# A minibinder against a MobB domain-containing protein

The target was the molybdopterin-guanine dinucleotide biosynthesis protein B (MobB) domain-containing protein from the Bacteroidota/Chlorobiota group.

Target sequence: MKNLLIIGGAARNVGKTTFIENIIRKFSTSHKIVSIKIKTIYPNDYFFHGKDVNPLSKSEPYRITEIKKEDFKSDSGRMLNAGAYKVYKIKTKAEQLLNAFNNCLSDIGENVVIICETNSLRGFVRPALYLFIKMNDIDEMKQSAKKLCKFADKIILSNGEKHDFDFNNLNIQNNSWQIKKNRI

Starting binder: MTEWEEFQELYEFRRPQYAEMLAEALRAGNAEAARRALQLLRLLKAAYLRAKSGGSDVFSSSDFADDQ

The two are predicted to dock like this:
């Protein structure tokens, strides 16, 4: 998918929201950006997690929510404030991931570019770019994150607020995400 | 890395994870979790068979449809 940028991360607090917000601010005046955040629910998740405020019911394969209200305090509201054309949250059972994603895509219209915050989708679709953010002061990663990291076009180091990434290396041409390749 | 080699690495990584989810569900007596883990394993098998036959788009939205 030439118009798809996937942002993955090794930990919860690697500053993915700020990173994506910066991309949206850079390109929103010239391109229609759709921001999608995916939460994937695995068969064993409700054994190990605390109470979910809005869990999927047994008969609910996925839930797609369009965020229409700007808000400086929520991650999704910040994407709208940064200039996103549309913002979605997807909560999906892992076995329904592609159905949920494709259903969301059916509503976004033409001539858009997509930024998707996810670790799970990369294994099922090939984006134009896959950027992976990890903490620069911690060498601990889950085994799954280590494996997915190998497929990243760029690994970005973070301290939670700042990232070792020059946003001038990122470009959109003909609704296709592009990055300058590393030299030498 | 070719698309096939990339898929093979992802497949060999994911299959034991989904198998462990199945084993955990069976130990807990959780039939719903076990069914979901089996569906994930079936999706990987279907994608593997398509990739092995040289097909592109090895994952299809029809594979993720509820077929139970």
């Amino acid at each position: 998918m030439k118009n798809l940028l996937i942002i993955g991360g090794a930990a919860r607090n690697v500053g993915k929201t700020t990173f994506i917000e910066n991309i949206i601010r850079k390109f929103s005046t010239s391109h229609k950006i759709v921001s999608i955040k995916i939460k994937t629910i695995y068969p064993n998740d409700y054994f190990f997690h605390g109470k979910d405020v809005n869990p999927l019911s047994k008969s609910e394969p996925y839930r797609i929510t369009e965020i229409k209200k700007e808000d400086f305090k929520s991650d999704s509201g910040r994407m709208l404030n940064a200039g996103a054309y549309k913002v979605y949250k997807i909560k999906t059972k892992a076995e329904q991931l592609l159905n949920a994603f494709n259903n969301c895509l059916s509503d976004i219209g033409e001539n858009v570019v997509i930024i998707c915050e996810t670790n799970s989708l990369r294994g099922f679709v090939r984006p134009a770019l896959y950027l992976f953010i990890k903490m620069n002061d911690i060498d601990e990663m889950k085994q799954s994150a280590k494996k997915l990291c190998k497929f990243a076009d760029k690994i970005i180091l973070s301290n939670g607020e700042k990232h070792d990434f020059d946003f001038n290396n990122l470009n959109i041409q003909n609704n296709s995400w592009q990055i300058k390749k590393n030299r030498i | 890395m070719t698309e096939w080699e990339e898929f093979q690495e992802l497949y060999e990584f994911r299959r034991p994870q989904y198998a462990e989810m199945l084993a955990e569900a069976l130990r807990a007596g959780n039939a719903e979790a076990a069914r979901r883990a089996l569906q994930l394993l079936r999706l990987l098998k279907a994608a593997y068979l398509r990739a092995k036959s040289g097909g592109s788009d090895v994952f299809s939205s029809s594979d993720f449809a509820d077929d139970q």

All structures and binding changes came from a computational model assessing predicted interfaces, and none was measured.

## The two helices

There was reason to expect that p.Phe13Tyr/p.Arg14Ile/p.Met21Gln/p.Ala65Ser made binding far weaker than in the starting design, which remained the parent. On the binder's first helix, Phe13 had rested against target Gln143, Ser144 and Lys147, and Met21 against target Tyr42, Pro43 and Asn44. Both became more polar, possibly spoiling that packing, but the candidate could not be placed reliably.

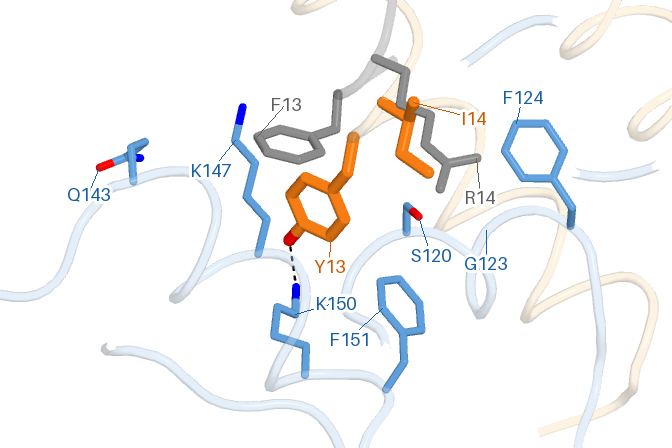
Mutations p.Phe13Tyr/p.Arg14Ile, with old side chains gray, new ones orange, and target residues, including Phe124, Gln143 and Lys147, blue. Only one of the repeated predictions is pictured each time, with dashes for its possible hydrogen bonds; the discussion ignores those that don't recur across predictions.

Binding was modelled for p.Arg14Tyr/p.Ala33Trp/p.Leu40His/p.Asp66Leu, and the result was a large loss relative to the parent. Ala33 and Leu40, on the binder's second helix, had both touched target Pro43. A bulky tryptophan and a polar histidine may have fitted poorly there, although no dependable structure emerged to confirm it.

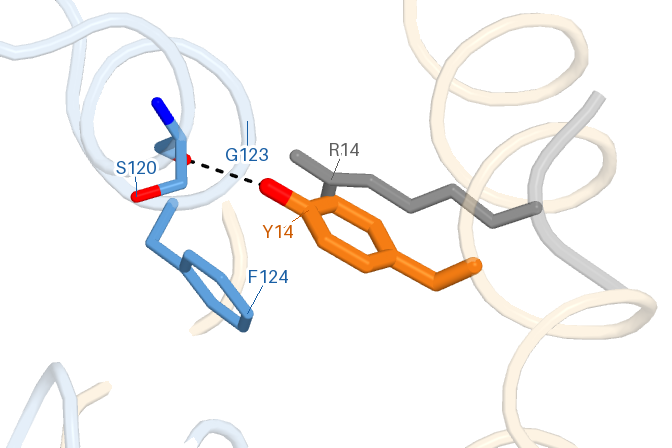
Mutation p.Arg14Tyr with target Ser120, Gly123 and Phe124.

For p.Met1Ile/p.Ala37Val/p.Leu43Met, the prediction was essentially unchanged binding. Binder Met43 reached beyond target Glu95 to Leu98 and Phe124, and binder Val37 settled against target Pro43. However, binder Met21 and Leu40 left that proline, so gains and losses may have cancelled. The parent was kept.

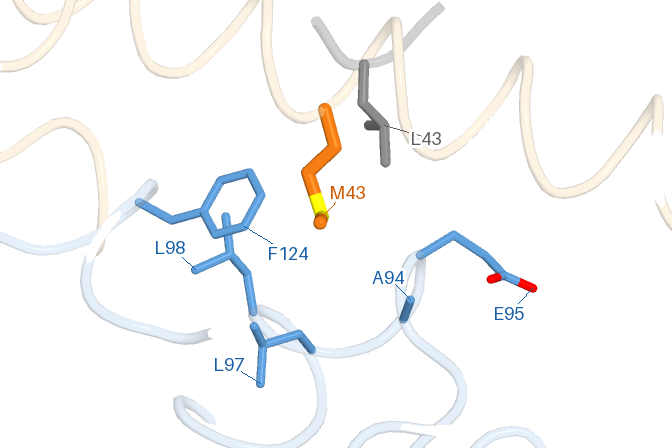
Mutation p.Leu43Met with target Glu95, Leu98 and Phe124.

Mutations p.Glu6Asp/p.Glu24Val/p.Ala65Ile were expected to weaken binding. Binder Glu6 had formed salt bridges with target Arg122 and Arg126, and the shorter aspartate kept only the first. Binder Val24 could not replace the glutamate's hydrogen bond to target Asn44, and the binder shifted position. Either lost interaction could have contributed.

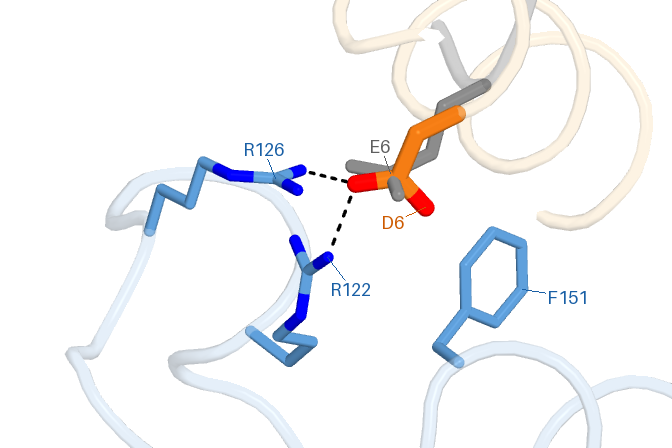
Mutation p.Glu6Asp with target Arg122, Arg126 and Phe151.

## The tail and the surface around target Glu95

Modelling of p.Leu40Asn/p.Phe64Arg showed a large loss of binding, with no trustworthy placement. Binder Leu40 had lain against target Pro43, Ala94 and Glu95, while Phe64, in the binder's tail, had covered a patch including target Leu98 and Phe124. Both mutations put polar groups where nonpolar side chains had packed.

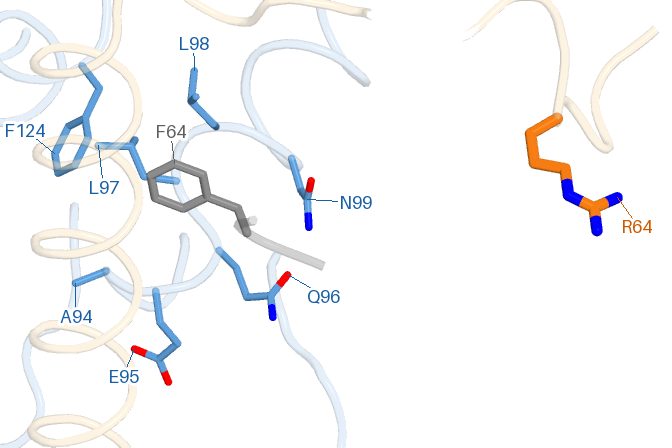
Mutation p.Phe64Arg, overlaid on the parent's pose, with target Glu95, Leu98 and Phe124.

Candidate p.Asn30Ile/p.Phe64Arg was a far worse binder by prediction, its position again uncertain. Binder Asn30 had made no lasting target contact, so suspicion fell on the recurring arginine, whose charge would be costly to bury against target Leu98 and Phe124.

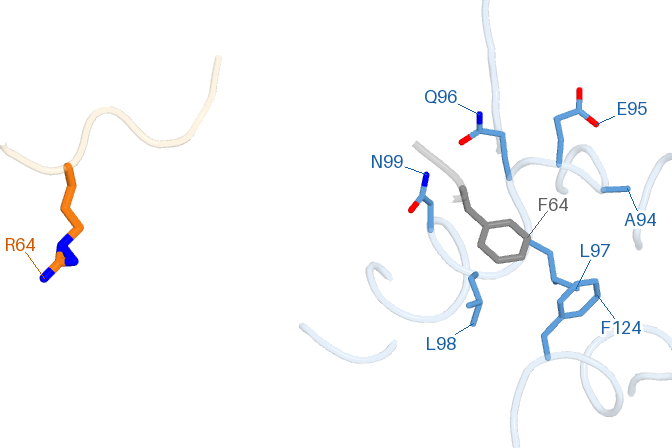
Mutation p.Phe64Arg, superimposed on the parent's pose, near target Gln96, Leu98 and Asn99.

## The helical faces and the adjoining tail

There was reason to expect far weaker binding from p.Glu9Phe/p.Phe13Tyr/p.Leu43Phe. Replacing binder Glu9 removed the charge that had paired with target Lys147 and Lys150. Tyrosine at binder position 13 had now appeared in two heavy losses, but without a credible complex its share stayed unclear.

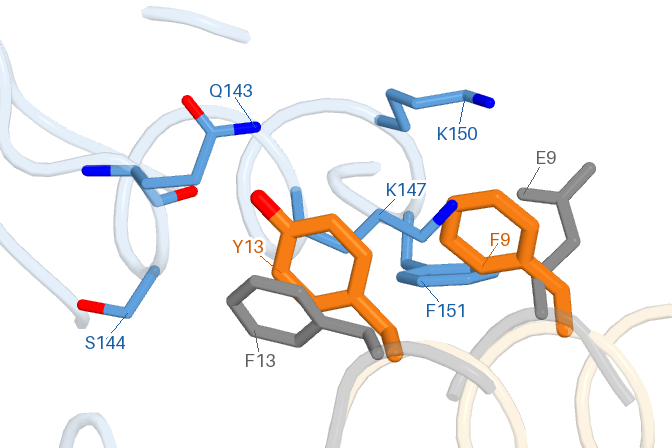
Mutations p.Glu9Phe/p.Phe13Tyr, overlaid on the parent's pose, with target Lys147, Lys150 and Phe151.

Computed binding for p.Glu3Thr/p.Arg36Lys/p.Phe64Leu fell far below the parent's. Binder Arg36 had both hydrogen-bonded to the backbone of target Ile41 and formed a salt bridge with target Glu95. Lysine kept the charge but lacked the branched guanidinium group that probably served both partners. The new contacts could not be established.

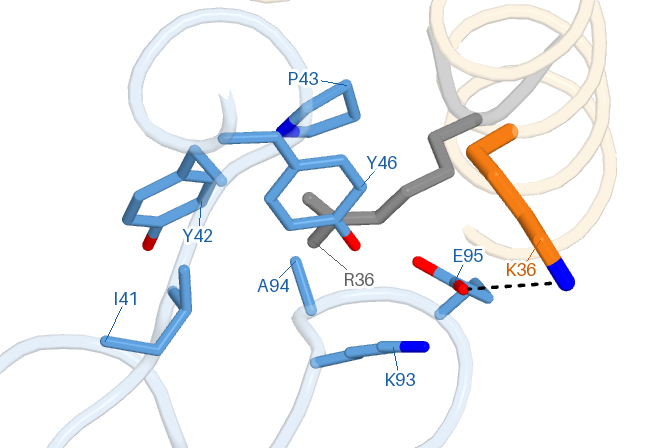
Mutation p.Arg36Lys with target Ile41, Pro43 and Glu95.

Candidate p.Tyr18Val/p.Arg36Ala/p.Leu40Phe was a worse binder in the model. Binder Ala36 touched target Pro43 and Tyr46 but gave up the arginine's hydrogen bond and salt bridge. Binder Phe40 newly reached target Tyr42 and Phe124, yet that packing apparently did not repay the polar interactions lost here and elsewhere.

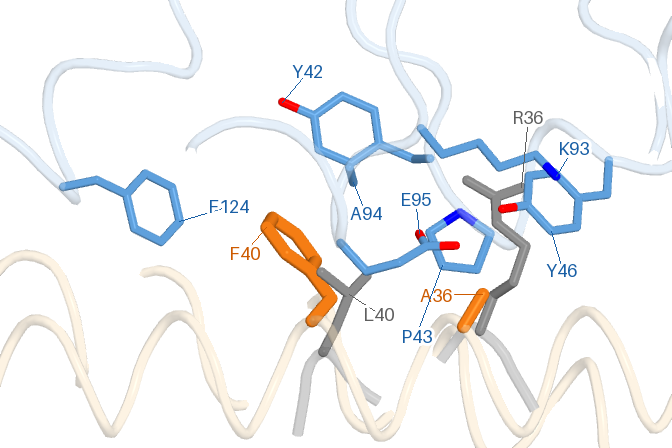
Mutations p.Arg36Ala/p.Leu40Phe with target Tyr42, Pro43, Glu95 and Phe124.

Mutations p.Glu6Phe/p.Leu10Ala/p.Ser61Arg were expected to weaken binding greatly. They removed the binder's acid facing target Arg122 and Arg126 and shortened the leucine resting on target Phe151. No reliable arrangement was found, plausibly because neighbouring charge pairs and packing were lost together.

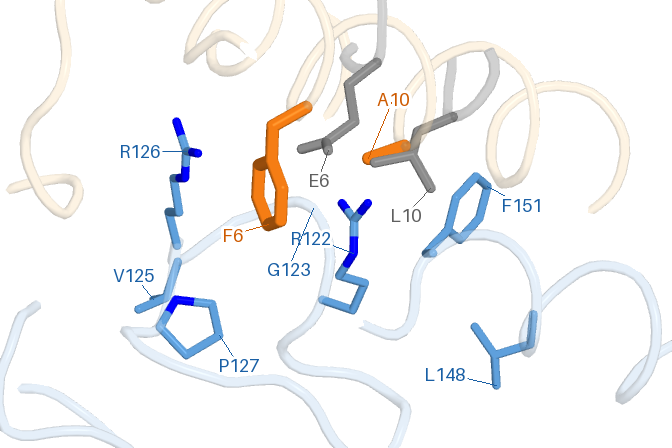
Mutations p.Glu6Phe/p.Leu10Ala with target Arg122, Arg126 and Phe151.

Binding was computed for p.Leu10Gly/p.Leu43Asp/p.Phe59Ile/p.Phe64Tyr, and the result was a large loss, with the geometry unresolved. Binder Gly10 offered no side chain to target Phe151 and may have loosened the helix. Binder Asp43 would have brought a negative charge beside target Glu95.

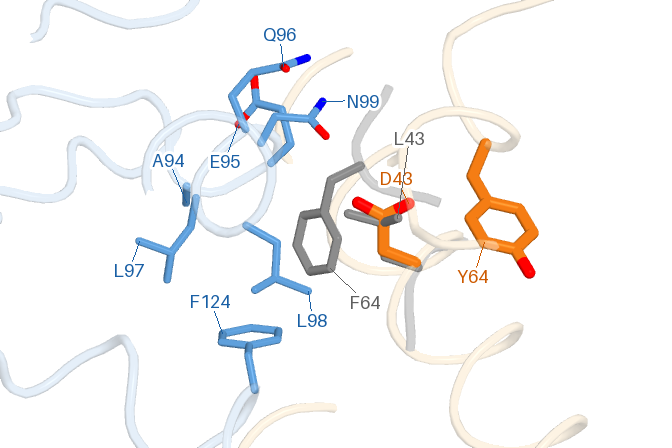
Mutations p.Leu43Asp/p.Phe64Tyr, overlaid on the parent's pose, with target Glu95, Leu98 and Phe124.

For p.Glu3Leu/p.Gln17Asp/p.Tyr18Leu/p.Ala65Pro, the prediction was a far worse binder with no settled position. Binder Glu3 had leaned on target Arg126, and the other three residues had only grazed the target. Those sparse contacts did not explain so large a loss.

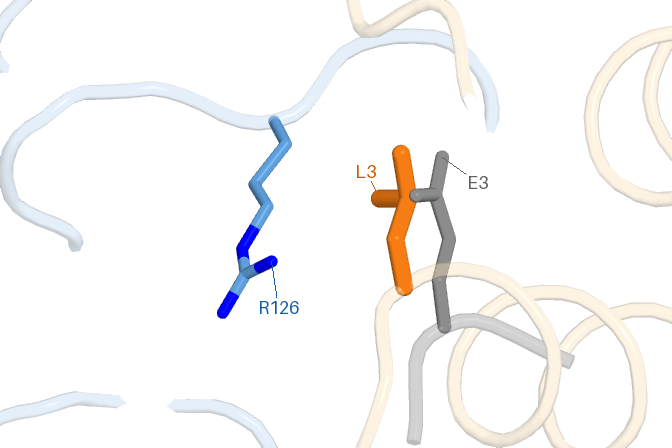
Mutation p.Glu3Leu with target Arg126.

There was reason to expect that p.Leu10Ala/p.Gln39His made binding weaker. Binder His39 still met target Glu95, whereas binder Ala10 only brushed target Phe151, where leucine had packed. Alanine was probably too small, though the salt bridge from binder Glu9 to target Lys147 also disappeared.

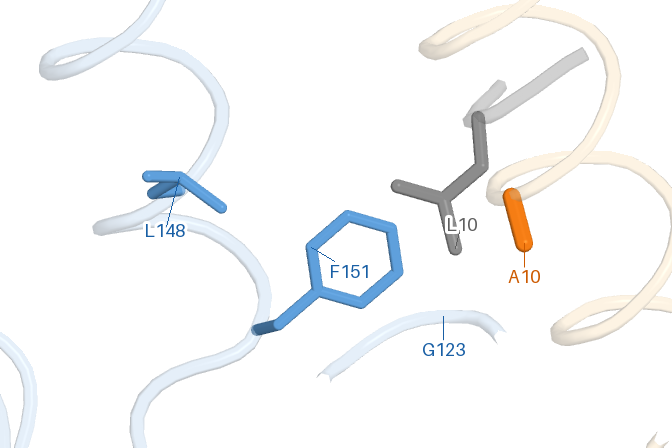
Mutation p.Leu10Ala with target Gly123, Leu148 and Phe151.

Modelled binding for p.Arg36Met/p.Ala37Gln/p.Phe64Met dropped far below the parent's, and no convincing complex formed. Methionine at binder position 36 could not reproduce arginine's polar links to target Ile41 and Glu95, a plausible cause that could not be separated from the other two mutations.

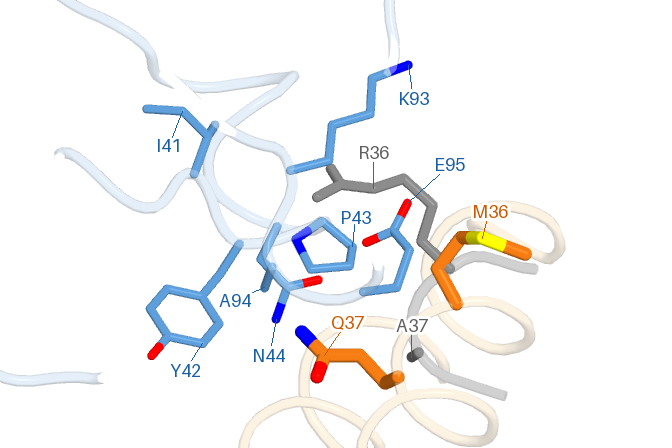
Mutations p.Arg36Met/p.Ala37Gln with target Ile41, Pro43 and Glu95.

Candidate p.Leu10Val/p.Leu43Ile was predicted to be a better binder and became the parent. Binder Val10 held target Phe151 and added Gly123, while binder Ile43 stayed against target Glu95. Valine's compact branch may have suited a spot that alanine underfilled. The links from binder Glu9 to target Lys147 and binder Glu24 to target Asn44 were lost, suggesting that neither was essential.

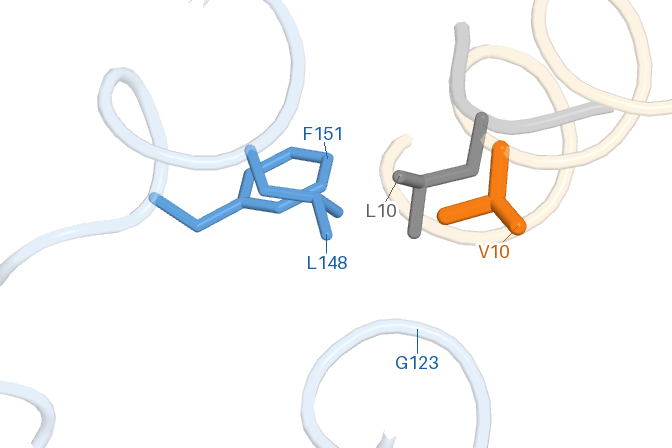
Mutation p.Leu10Val with target Gly123, Leu148 and Phe151.

Against this new parent, p.Glu3Asp/p.Asn30Asp/p.Leu40Ala/p.Ser60Ala was expected to bind far more weakly. Trimming binder Leu40 probably removed much of its packing against target Pro43, Ala94 and Glu95, although the candidate's placement was too uncertain to show this.

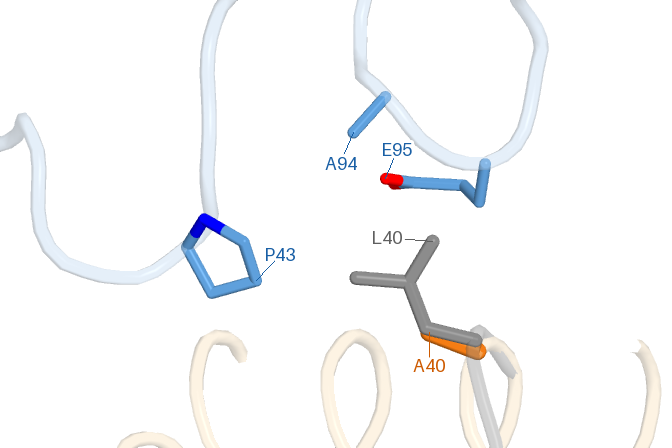
Mutation p.Leu40Ala, overlaid on the parent's pose, with target Pro43, Ala94 and Glu95.

## The surfaces around target Leu98 and Phe124

Binding was modelled for p.Phe13Leu/p.Val58Leu/p.Phe64Met, and the result was a gain, so all three mutations were carried forward. Binder Leu13 kept target Lys147 and exchanged the polar Gln143 and Ser144 for Leu148, perhaps a better hydrophobic match. Binder Met64 preserved the phenylalanine's packing partners but lost a backbone hydrogen bond to target Asn99. Binder Leu58 made no persistent contact.

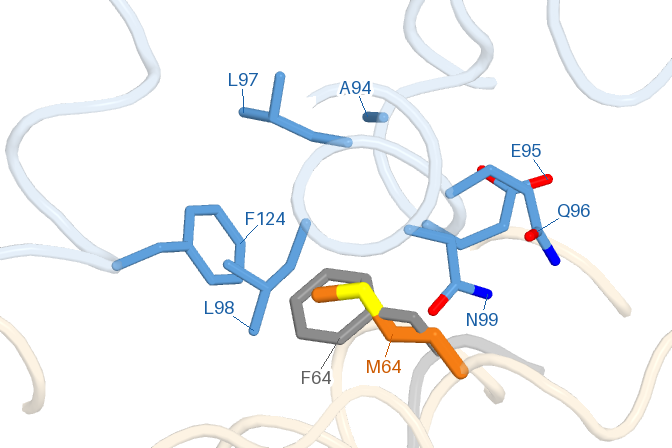
Mutation p.Phe64Met with target Gln96, Leu98, Asn99 and Phe124.

Candidate p.Phe7Asp/p.Ala51Arg/p.Phe59Leu/p.Met64Leu was a better binder by prediction and replaced the parent. The binder shifted, and two of its previously idle positions engaged. Asp7 formed salt bridges with target Arg122 and Arg126, and Arg51 hydrogen-bonded to the backbone of target Phe124, despite the like charge of target Arg126 nearby. Binder Leu59 and Leu64 both lay against target Leu98, having left Phe124. The new polar links plausibly drove the gain, though no mutation was tested alone.

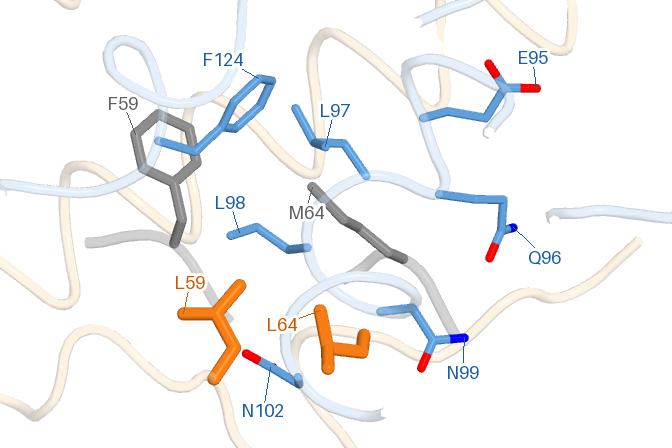
Mutations p.Phe59Leu/p.Met64Leu with target Leu98, Asn99 and Phe124.

## The whole interface

That candidate was the best overall, with far better predicted binding than the start. It carried p.Phe7Asp/p.Leu10Val/p.Phe13Leu/p.Leu43Ile/p.Ala51Arg/p.Val58Leu/p.Phe59Leu/p.Phe64Leu.

Final binder: MTEWEEDQEVYELRRPQYAEMLAEALRAGNAEAARRALQLLRILKAAYLRRKSGGSDLLSSSDLADDQ

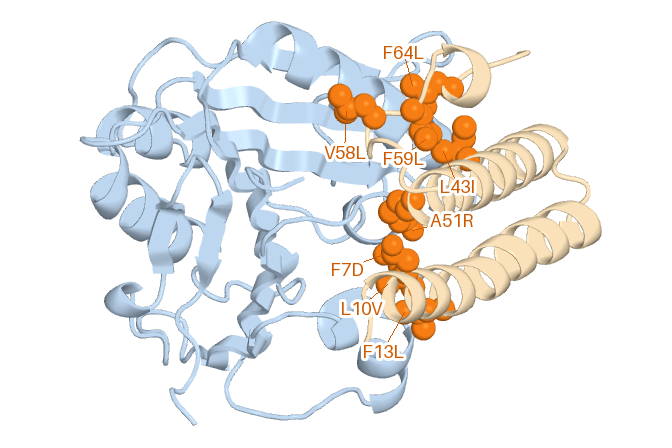
The final complex, with the target pale blue, the binder pale orange, and side chains differing from the start as orange spheres.

Because mutations always came in groups, preferences at single positions remained inferences. On the binder's first helix, the predictions favored acids at positions 3, 6 and 7, facing target Arg122 and Arg126. Beside them they favored moderate aliphatic side chains: Val10 against target Gly123 and Phe151, and Leu13 against target Lys147 and Leu148.

On the second helix, they favored keeping Arg36, which linked the target's Ile41 backbone and Glu95, and Leu40, since every candidate replacing either lost ground. Binder Leu40, Ile43, Leu44, Ala47 and Arg51 together packed around target Phe124. In the tail, nonpolar residues at positions 59 and 64 suited target Leu98. Methionine and leucine at 64 each appeared in both a loss and a gain, so their value seemed to depend on the accompanying mutations.

The predictions argued against candidates with alanine or glycine at binder position 10, tyrosine at 13, a shortened or missing acid at 6, an acid at 43, or arginine at 64.